# Nanobody substitutions against a Natrinema cupin

The target is a cupin domain-containing protein from Natrinema, possibly a single domain of it: MTEPLVRRDDEIEYEPVEAADGLEKGVLIADDHGAPNFAIRRFVLAAGGEVPKHTNDVEHEQYVLAGEYTVGIGDEEHDVEAGDSLLIPAGTVHWYRNEGDEPGAFICAVPNGNDEIELLE

The starting binder is a nanobody, numbered sequentially along its chain: QVQLVESGGGLVQPGRSLRLSCAASGYTLSTYVVAWYRQAPGKQRELVASIFSSGSTKYADSVKGRFTISRDNGKNTVYLQMNSLKPEDTAVYYCNVGALRYWGQGTQVTVSS

Co-folded model of the target and the binder:
């Protein structure tokens, strides 16, 4: 039986995402914390940062917390801003680019399982 | 525990140069985006320059061509070379890592006749 858990903001460690330039990932709650079904992560995309075209084996649900940036999803580009929600289906090519002067940030929920990044470049 | 220490600020005449340094302990700078921000009295903080783990750089339009950001991984230090300084460059300059998470204490740059 998983115990209840609250993690404070200052407990979250952020690591650079090596496949990207200027993206940092903070795991908020995941299976390592006893969550059985999915993980919630917070990402920060630095001003000028970018994430190259890639796919994942699982879908991603995202909510934009801060900033404005561009997301490519399949064959379309979308300018997103704080308050927007995104669905990136499993296997769909996507990328990110923050051409602004402020960081962007988003919450990303993914199912537990294989979420490996497969780069297309 | 992460510590960032800026140095190299001072009072200089217009047209002169300064070199700012950001040294880190408890944190390896080479794998993260390191940025310089500045804040003038009564103004919002603004991005000046960034250096990415790839070595790519970004500059604010107001400093492009005059400022150069660089990194010495052996010293775990990031530099901001500021040439052709102008009065409008007057501000406290801050080193930032972790996309706004970790900040130094700031170093004052004053450009005045």
């Amino acid at each position: 039986m998983t115990e209840p858990l609250v993690r404070r903001d200052d407990e979250i460690e952020y690591e650079p995402v090596e496949a990207a330039d200027g993206l940092e990932k903070g795991v908020l709650i995941a299976d390592d914390h006893g969550a059985p079904n999915f993980a919630i992560r917070r990402f920060v995309l630095a001003a000028g940062g970018e994430v190259p075209k890639h796919t994942n084996d699982v879908e991603h649900e995202q909510y934009v917390l801060a900033g404005e940036y561009t997301v490519g999803i399949g064959d379309e580009e979308h300018d997103v801003e704080a308050g927007d929600s995104l669905l990136i289906p499993a296997g769909t090519v996507h990328w990110y680019r923050n051409e602004g002067d402020e960081p962007g940030a988003f919450i990303c929920a993914v199912p537990n399982g294989n979420d490996e990044i497969e780069l297309l470049e | 525990q992460v510590q960032l220490v800026e140095s190299g600020g001072g009072l200089v005449q217009p047209g002169r140069s300064l070199r700012l340094s950001c040294a880190a302990s408890g944190y390896t700078l080479s794998t993260y985006v390191v940025a310089w921000y500045r804040q003038a009295p009564g103004k919002q903080r603004e991005l000046v320059a960034s250096i990415f783990s790839s070595g790519s750089t970004k500059y604010a339009d107001s400093v492009k061509g005059r400022f150069t950001i660089s990194r010495d991984n052996g010293k775990n230090t990031v530099y901001l070379q500021m040439n052709s300084l102008k009065p409008e460059d007057t501000a406290v300059y801050y080193c930032n890592v972790g996309a706004l998470r970790y900040w130094g204490q700031g170093t004052q740059v004053t450009v005045s006749s």

All structures and binding outcomes here are computer predictions based on how a model rates the interface, and none is measured.

## CDR2 and the target's Asp21 loop

S56G, in the binder's CDR2, leaves predicted binding essentially unchanged. Ser56 only grazes target Asp21, and glycine keeps no steady contact. Binder Tyr32 also loses touch with target Glu15, at no evident cost. The starting design remains the current lead.

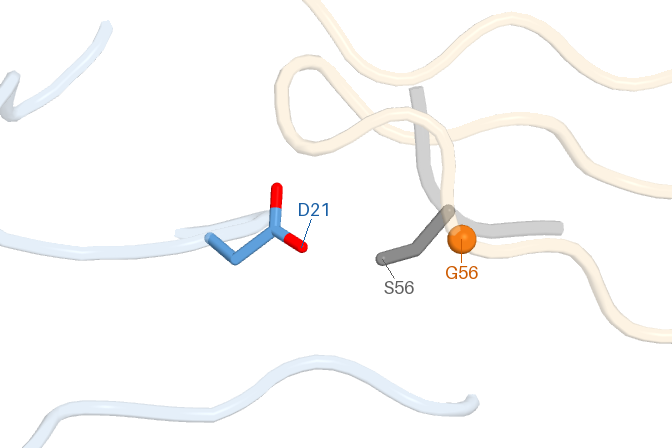
S56G beside target Asp21, with the old side chain in gray, the new one in orange and target residues in blue. Each close-up shows one of several predicted models, with close polar atoms joined by dashes; some don't hold up in repeat predictions, and the text doesn't count them.

The nearby substitution S54H gives a poorer predicted binder. Ser54 hydrogen-bonds to target Asp21, whereas the histidine variant has no reliable placement on the target. The ring may be too large to present a donor where the serine hydroxyl sits.

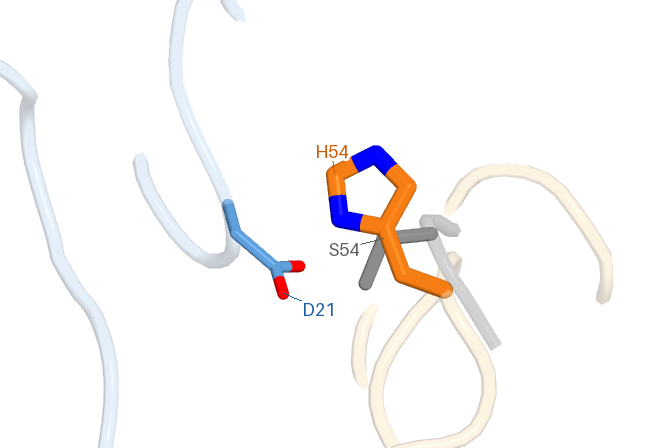
S54H shown with target Asp21.

With F52H, also in CDR2, predicted affinity decreases. Phe52 rests against target Asp21, Gly22, Gly48 and Gly49, and the model cannot place the variant with confidence. Glycines leave their backbone exposed, which probably suits a broad, nonpolar ring better than a smaller, polar one.

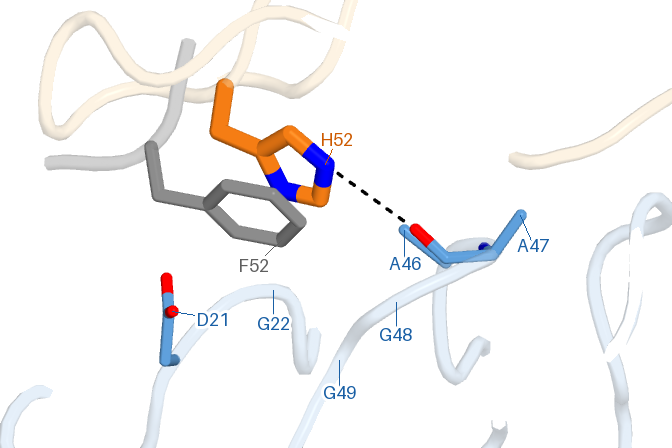
F52H with target Asp21, Gly22 and Ala46 through Gly49.

S54T has a negative predicted effect. Threonine retains a hydroxyl that could in principle bond to target Asp21 as serine does, yet the binding pose becomes uncertain. Its extra methyl group may crowd the site or turn the hydroxyl away.

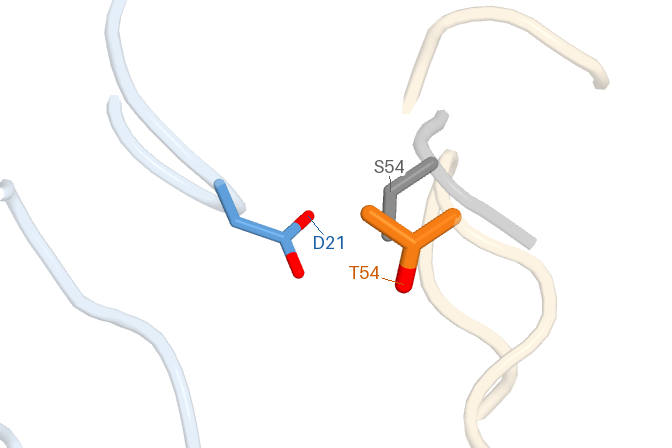
S54T next to target Asp21.

The F52I variant is inferior by the score. Isoleucine is hydrophobic, but no dependable arrangement replaces the phenylalanine's contacts with the target's glycine-rich patch. This suggests that a flat shape matters along with nonpolar character.

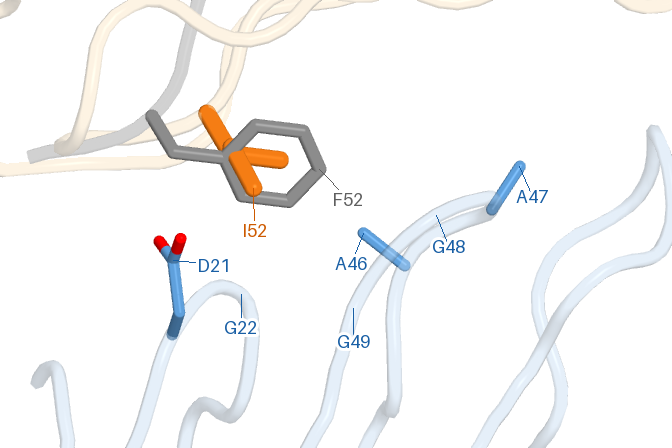
F52I facing target Asp21, Gly22, Gly48 and Gly49.

## CDR1, CDR2 and the neighboring target loops

In CDR1, Y32N reduces predicted binding. Tyr32 lies against target Glu15, Pro16 and Glu24, while the asparagine variant does not settle convincingly. A short amide probably cannot cover the surface that the aromatic ring does.

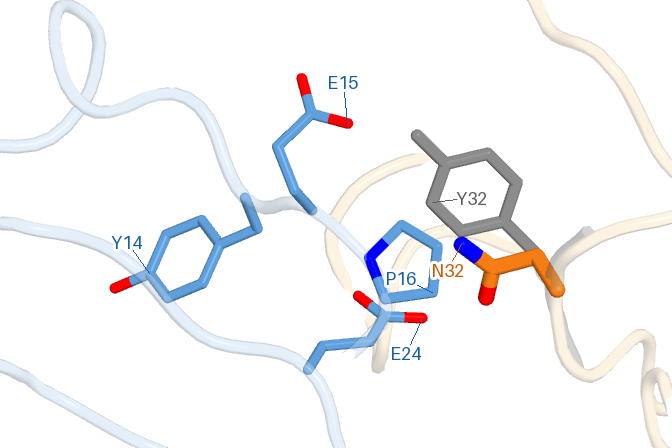
Y32N laid onto the earlier design's pose, with target Tyr14, Glu15, Pro16 and Glu24.

Back in CDR2, F52V is a poorer predicted binder. Its position on the target is unresolved, and valine has even less reach than isoleucine for spanning the target's Gly22 and Gly48 loops. Phenylalanine's combination of size, flatness and hydrophobicity appears hard to replace.

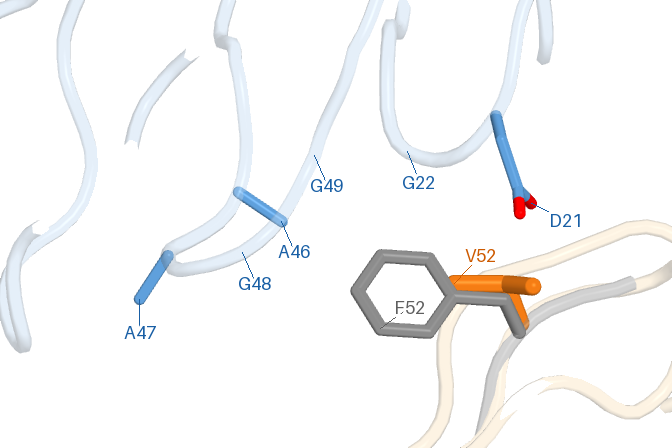
F52V superimposed on the earlier design's pose, near target Asp21, Gly22, Gly48 and Gly49.

Predicted affinity falls with S54Y. Tyrosine carries its hydroxyl much farther from the backbone than serine, and the model finds no trustworthy complex. Histidine, threonine and tyrosine are all larger than serine, so the bond to target Asp21 plausibly needs a very small donor.

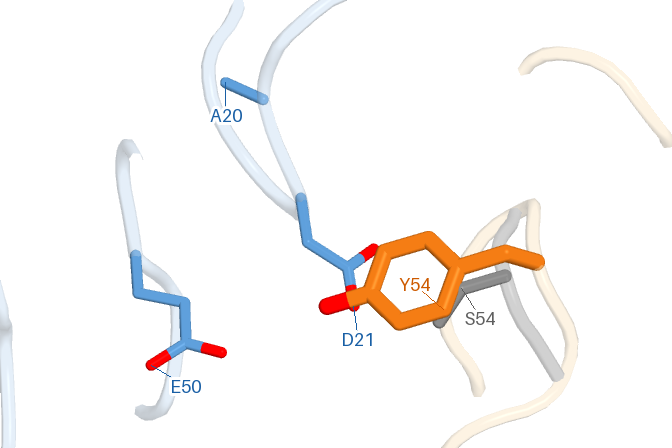
S54Y laid onto the earlier design's pose, with target Ala20, Asp21 and Glu50.

For V33Y, in CDR1, the predicted effect is negative. Val33 nestles against target Gly22 and Ala46, but the tyrosine variant cannot be positioned reliably. There may be too little room for a ring between these closely approaching surfaces.

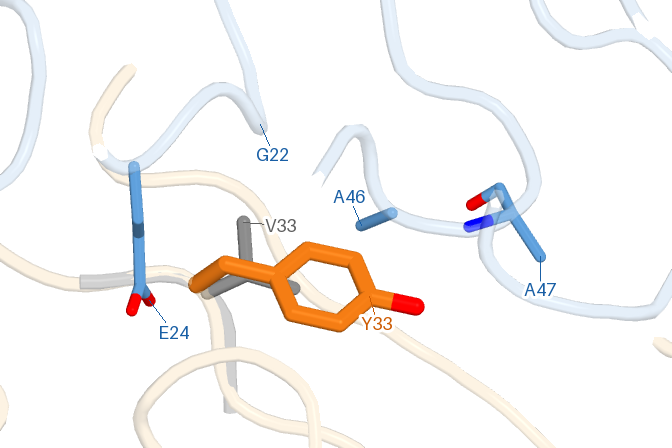
V33Y overlaid on the earlier design's pose, with target Gly22, Glu24, Ala46 and Ala47.

K58V, at the end of CDR2, lowers predicted binding. Lys58 hydrogen-bonds to the backbone of target Gly100 and forms a salt bridge with target Asp101. Valine is short and its side chain can do neither, which may be why the variant's pose is in doubt.

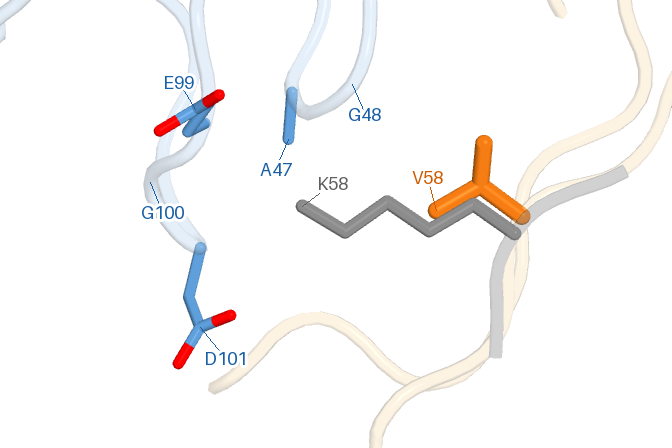
K58V with target Ala47, Gly48, Glu99, Gly100 and Asp101.

## CDR3 and CDR1 near the target's Tyr14 and Glu24

R101W, in CDR3, makes no clear difference to predicted binding. Binder Arg101 leans on target Tyr14, and tryptophan could in principle do likewise. The variant's placement is uncertain, however, so this is weak evidence that the ring is tolerated. Arginine stays.

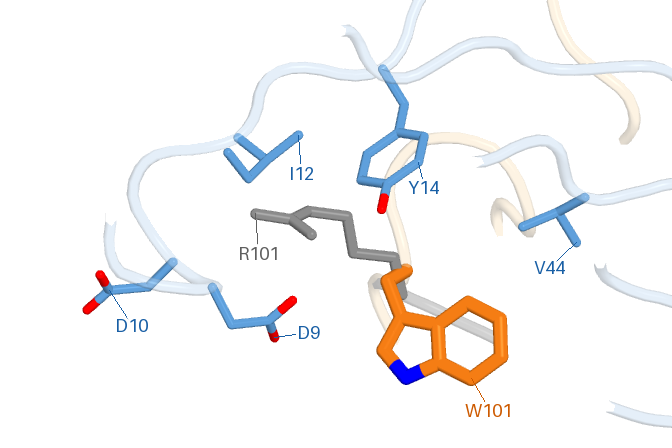
R101W laid onto the earlier design's pose, with target Asp9, Asp10, Ile12, Tyr14 and Val44.

The CDR1 variant T31V is about level with the current lead by the score. Thr31 only brushes target Pro16, and valine makes fuller contact with it, while binder Tyr32 loses its contact with target Glu15. The added nonpolar contact brings no net gain, and the substitution is not kept.

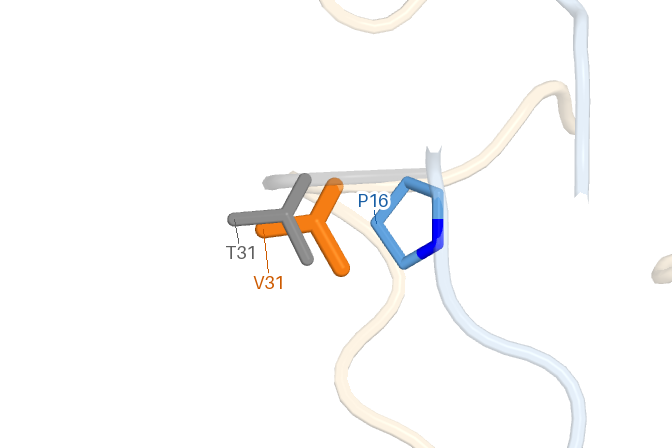
T31V beside target Pro16.

Predicted affinity decreases with V33E. The valine's contacts with target Gly22 and Ala46 give way to an ill-defined complex. Glutamate is longer and would bring a negative charge into a snug site near target Glu24, so both size and charge may count against it.

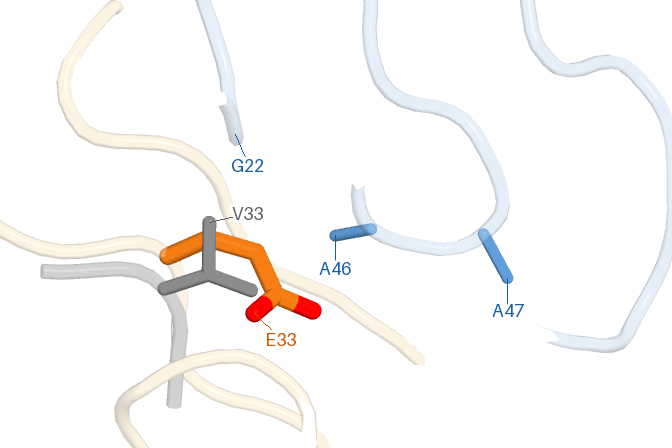
V33E with target Gly22, Ala46 and Ala47.

V33I also yields a poorer predicted binder. Isoleucine adds just one carbon to valine, yet the model is again unsure how the proteins meet. Since tyrosine, glutamate and isoleucine all fare worse, limited space against target Gly22 and Ala46 is the simplest inference.

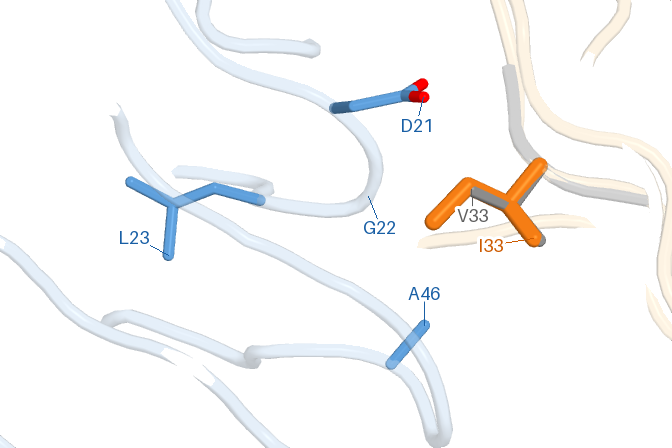
V33I superimposed on the earlier design's pose, with target Asp21, Gly22, Leu23 and Ala46.

With T31K, predicted binding is improved. Lysine, like threonine, makes only glancing contact with target Pro16, and the one new contact is elsewhere, between binder framework residue Leu47 and target Asp101. The local contacts do not explain the gain, though a positive charge may suit this acidic target. This variant becomes the current lead.

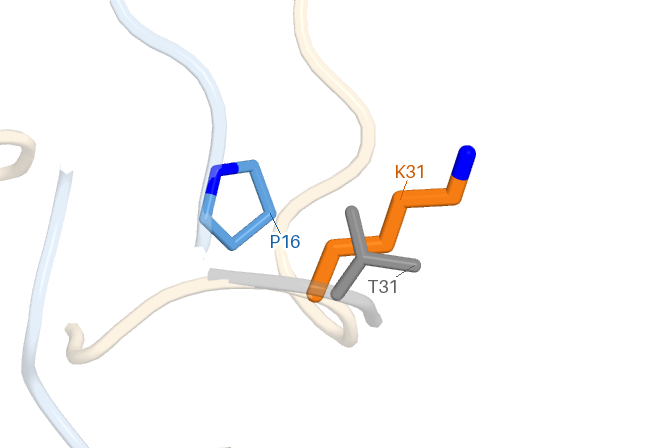
T31K beside target Pro16.

Adding G98R in CDR3 reduces predicted binding sharply. Gly98 sits just within reach of target Glu24, and the arginine variant has no credible pose. Although arginine could pair with glutamate, its bulk may not fit, or the loop may need glycine's backbone flexibility. Glycine is retained.

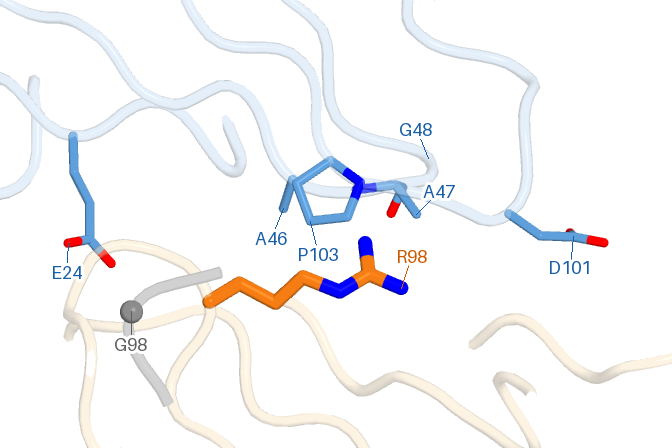
G98R laid onto the earlier design's pose, with target Glu24, Ala46, Ala47, Gly48, Asp101 and Pro103.

## Binder positions 58 and 100 on either side of the site

K58H is a better predicted binder than the current lead. In that lead, Lys58 touches target Gly48, bonds to the backbone of target Gly100 and pairs with target Asp101. Histidine gives up the salt bridge, keeps the other two contacts and adds target Ala47. Its ring may fit this small-residue loop better than a flexible chain does.

The rest of the interface shifts too. Binder Val33 gains a backbone hydrogen bond and close contact with target Glu24, and binder Phe52 reaches target Ala46. In CDR3, Ala99 leaves target Pro103 and Arg101 loses a salt bridge to target Glu24. The current lead now carries T31K and K58H.

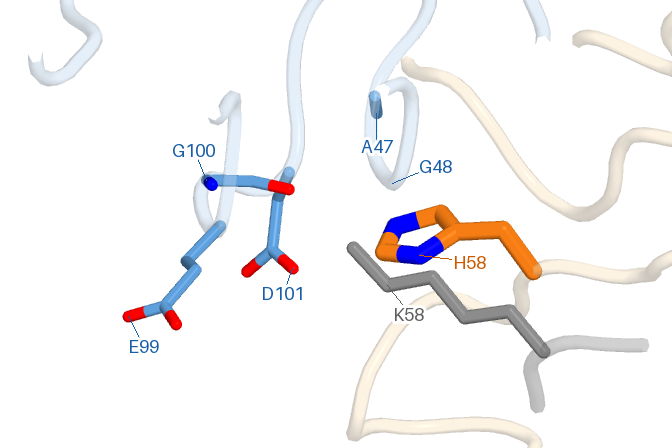
K58H with target Ala47, Gly48, Glu99, Gly100 and Asp101.

Changing the same position again, H58Q is inferior by the score. Glutamine keeps contact with target Gly48 but loses Ala47 and the bond to the Gly100 backbone. Binder Val33 also loses its contacts with target Glu24, and binder Ser56 loses a hydrogen bond that it makes to target Asp21 in the current lead. The rigid ring seems to help seat neighboring parts of the binder, and histidine stays.

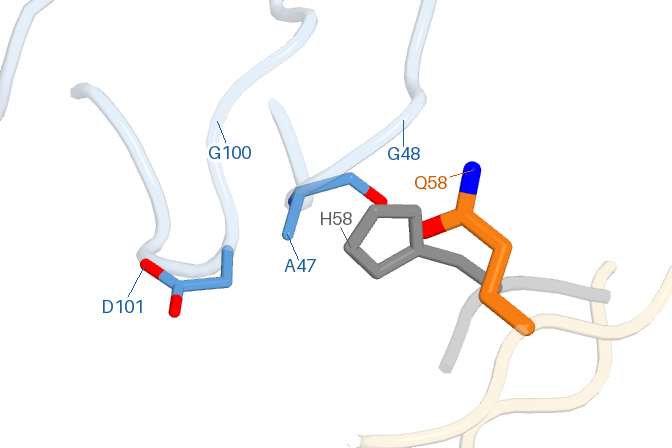
H58Q with target Ala47, Gly48, Gly100 and Asp101.

L100K, in CDR3, increases predicted affinity by a large margin. Leu100 has no steady target contact in the current lead. Lysine lies along target Tyr14 and hydrogen-bonds to the backbone of target Asp10 and Ile12. A long chain ending in an amine suits such a site, and likely anchors the loop by covering the ring while reaching backbone carbonyls.

Binder Tyr32 moves from target Pro16 to Tyr14, and binder Ala99 gains contact with target Glu24 and a backbone hydrogen bond to target Arg42. Binder His58 loses its bond to target Gly100, while a like-charge approach between binder Asp61 and target Asp101 disappears. The substitution is kept.

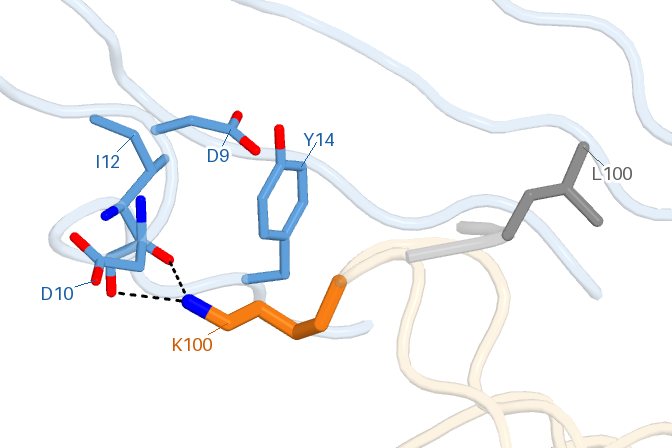
L100K with target Asp9, Asp10, Ile12 and Tyr14, the old binder laid onto the new pose.

## What the target wants from a binder

The best design combines T31K, K58H and L100K. It is a far better predicted binder than the start, and its interface is modelled with confidence.

Its sequence is: QVQLVESGGGLVQPGRSLRLSCAASGYTLSKYVVAWYRQAPGKQRELVASIFSSGSTHYADSVKGRFTISRDNGKNTVYLQMNSLKPEDTAVYYCNVGAKRYWGQGTQVTVSS

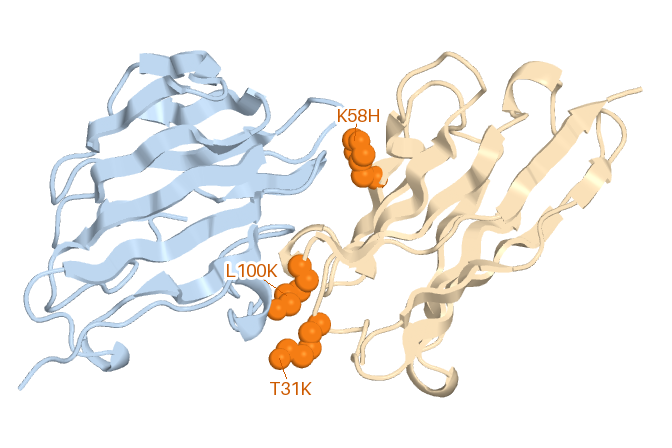
The final complex, with the target in pale blue, the binder in pale orange and side chains that differ from the start as orange spheres.

At the target's small-residue loops, the predictions favor close shape matching. Binder Phe52 supplies a flat, nonpolar ring over target Asp21, Gly22, Ala46, Gly48 and Gly49. Binder Val33 fits against target Ala46 and Glu24, bonding to the latter through backbone. Binder His58 covers target Ala47 and Gly48, and is preferred to lysine even without a salt bridge. Target Asp21 takes hydrogen bonds from binder Ser54 and Ser56, although Ser56 is dispensable in the starting design.

Around target Tyr14, the predictions favor an aromatic residue at binder position 32 and a long, positive donor at 100. Tyr32 contacts the target's ring and bonds to its backbone, while Lys100 reaches the backbone of target Asp10 and Ile12. Binder Ala99 adds contacts with target Tyr14, Glu24 and Arg42. Binder Arg101 pairs with target Asp9 but also sits near the like-charged Arg42, and its importance is uncertain. Lysine is favored at binder position 31 for reasons the contacts leave open.

The predictions argue against enlarging binder Val33 or Ser54, even by one carbon, and against smaller replacements for Tyr32 or Phe52. Valine and glutamine are also disfavored at 58. Positive charge is not a general remedy on this acidic target: lysine at binder position 100 brings a large predicted gain, whereas arginine in place of nearby Gly98 brings a large predicted loss.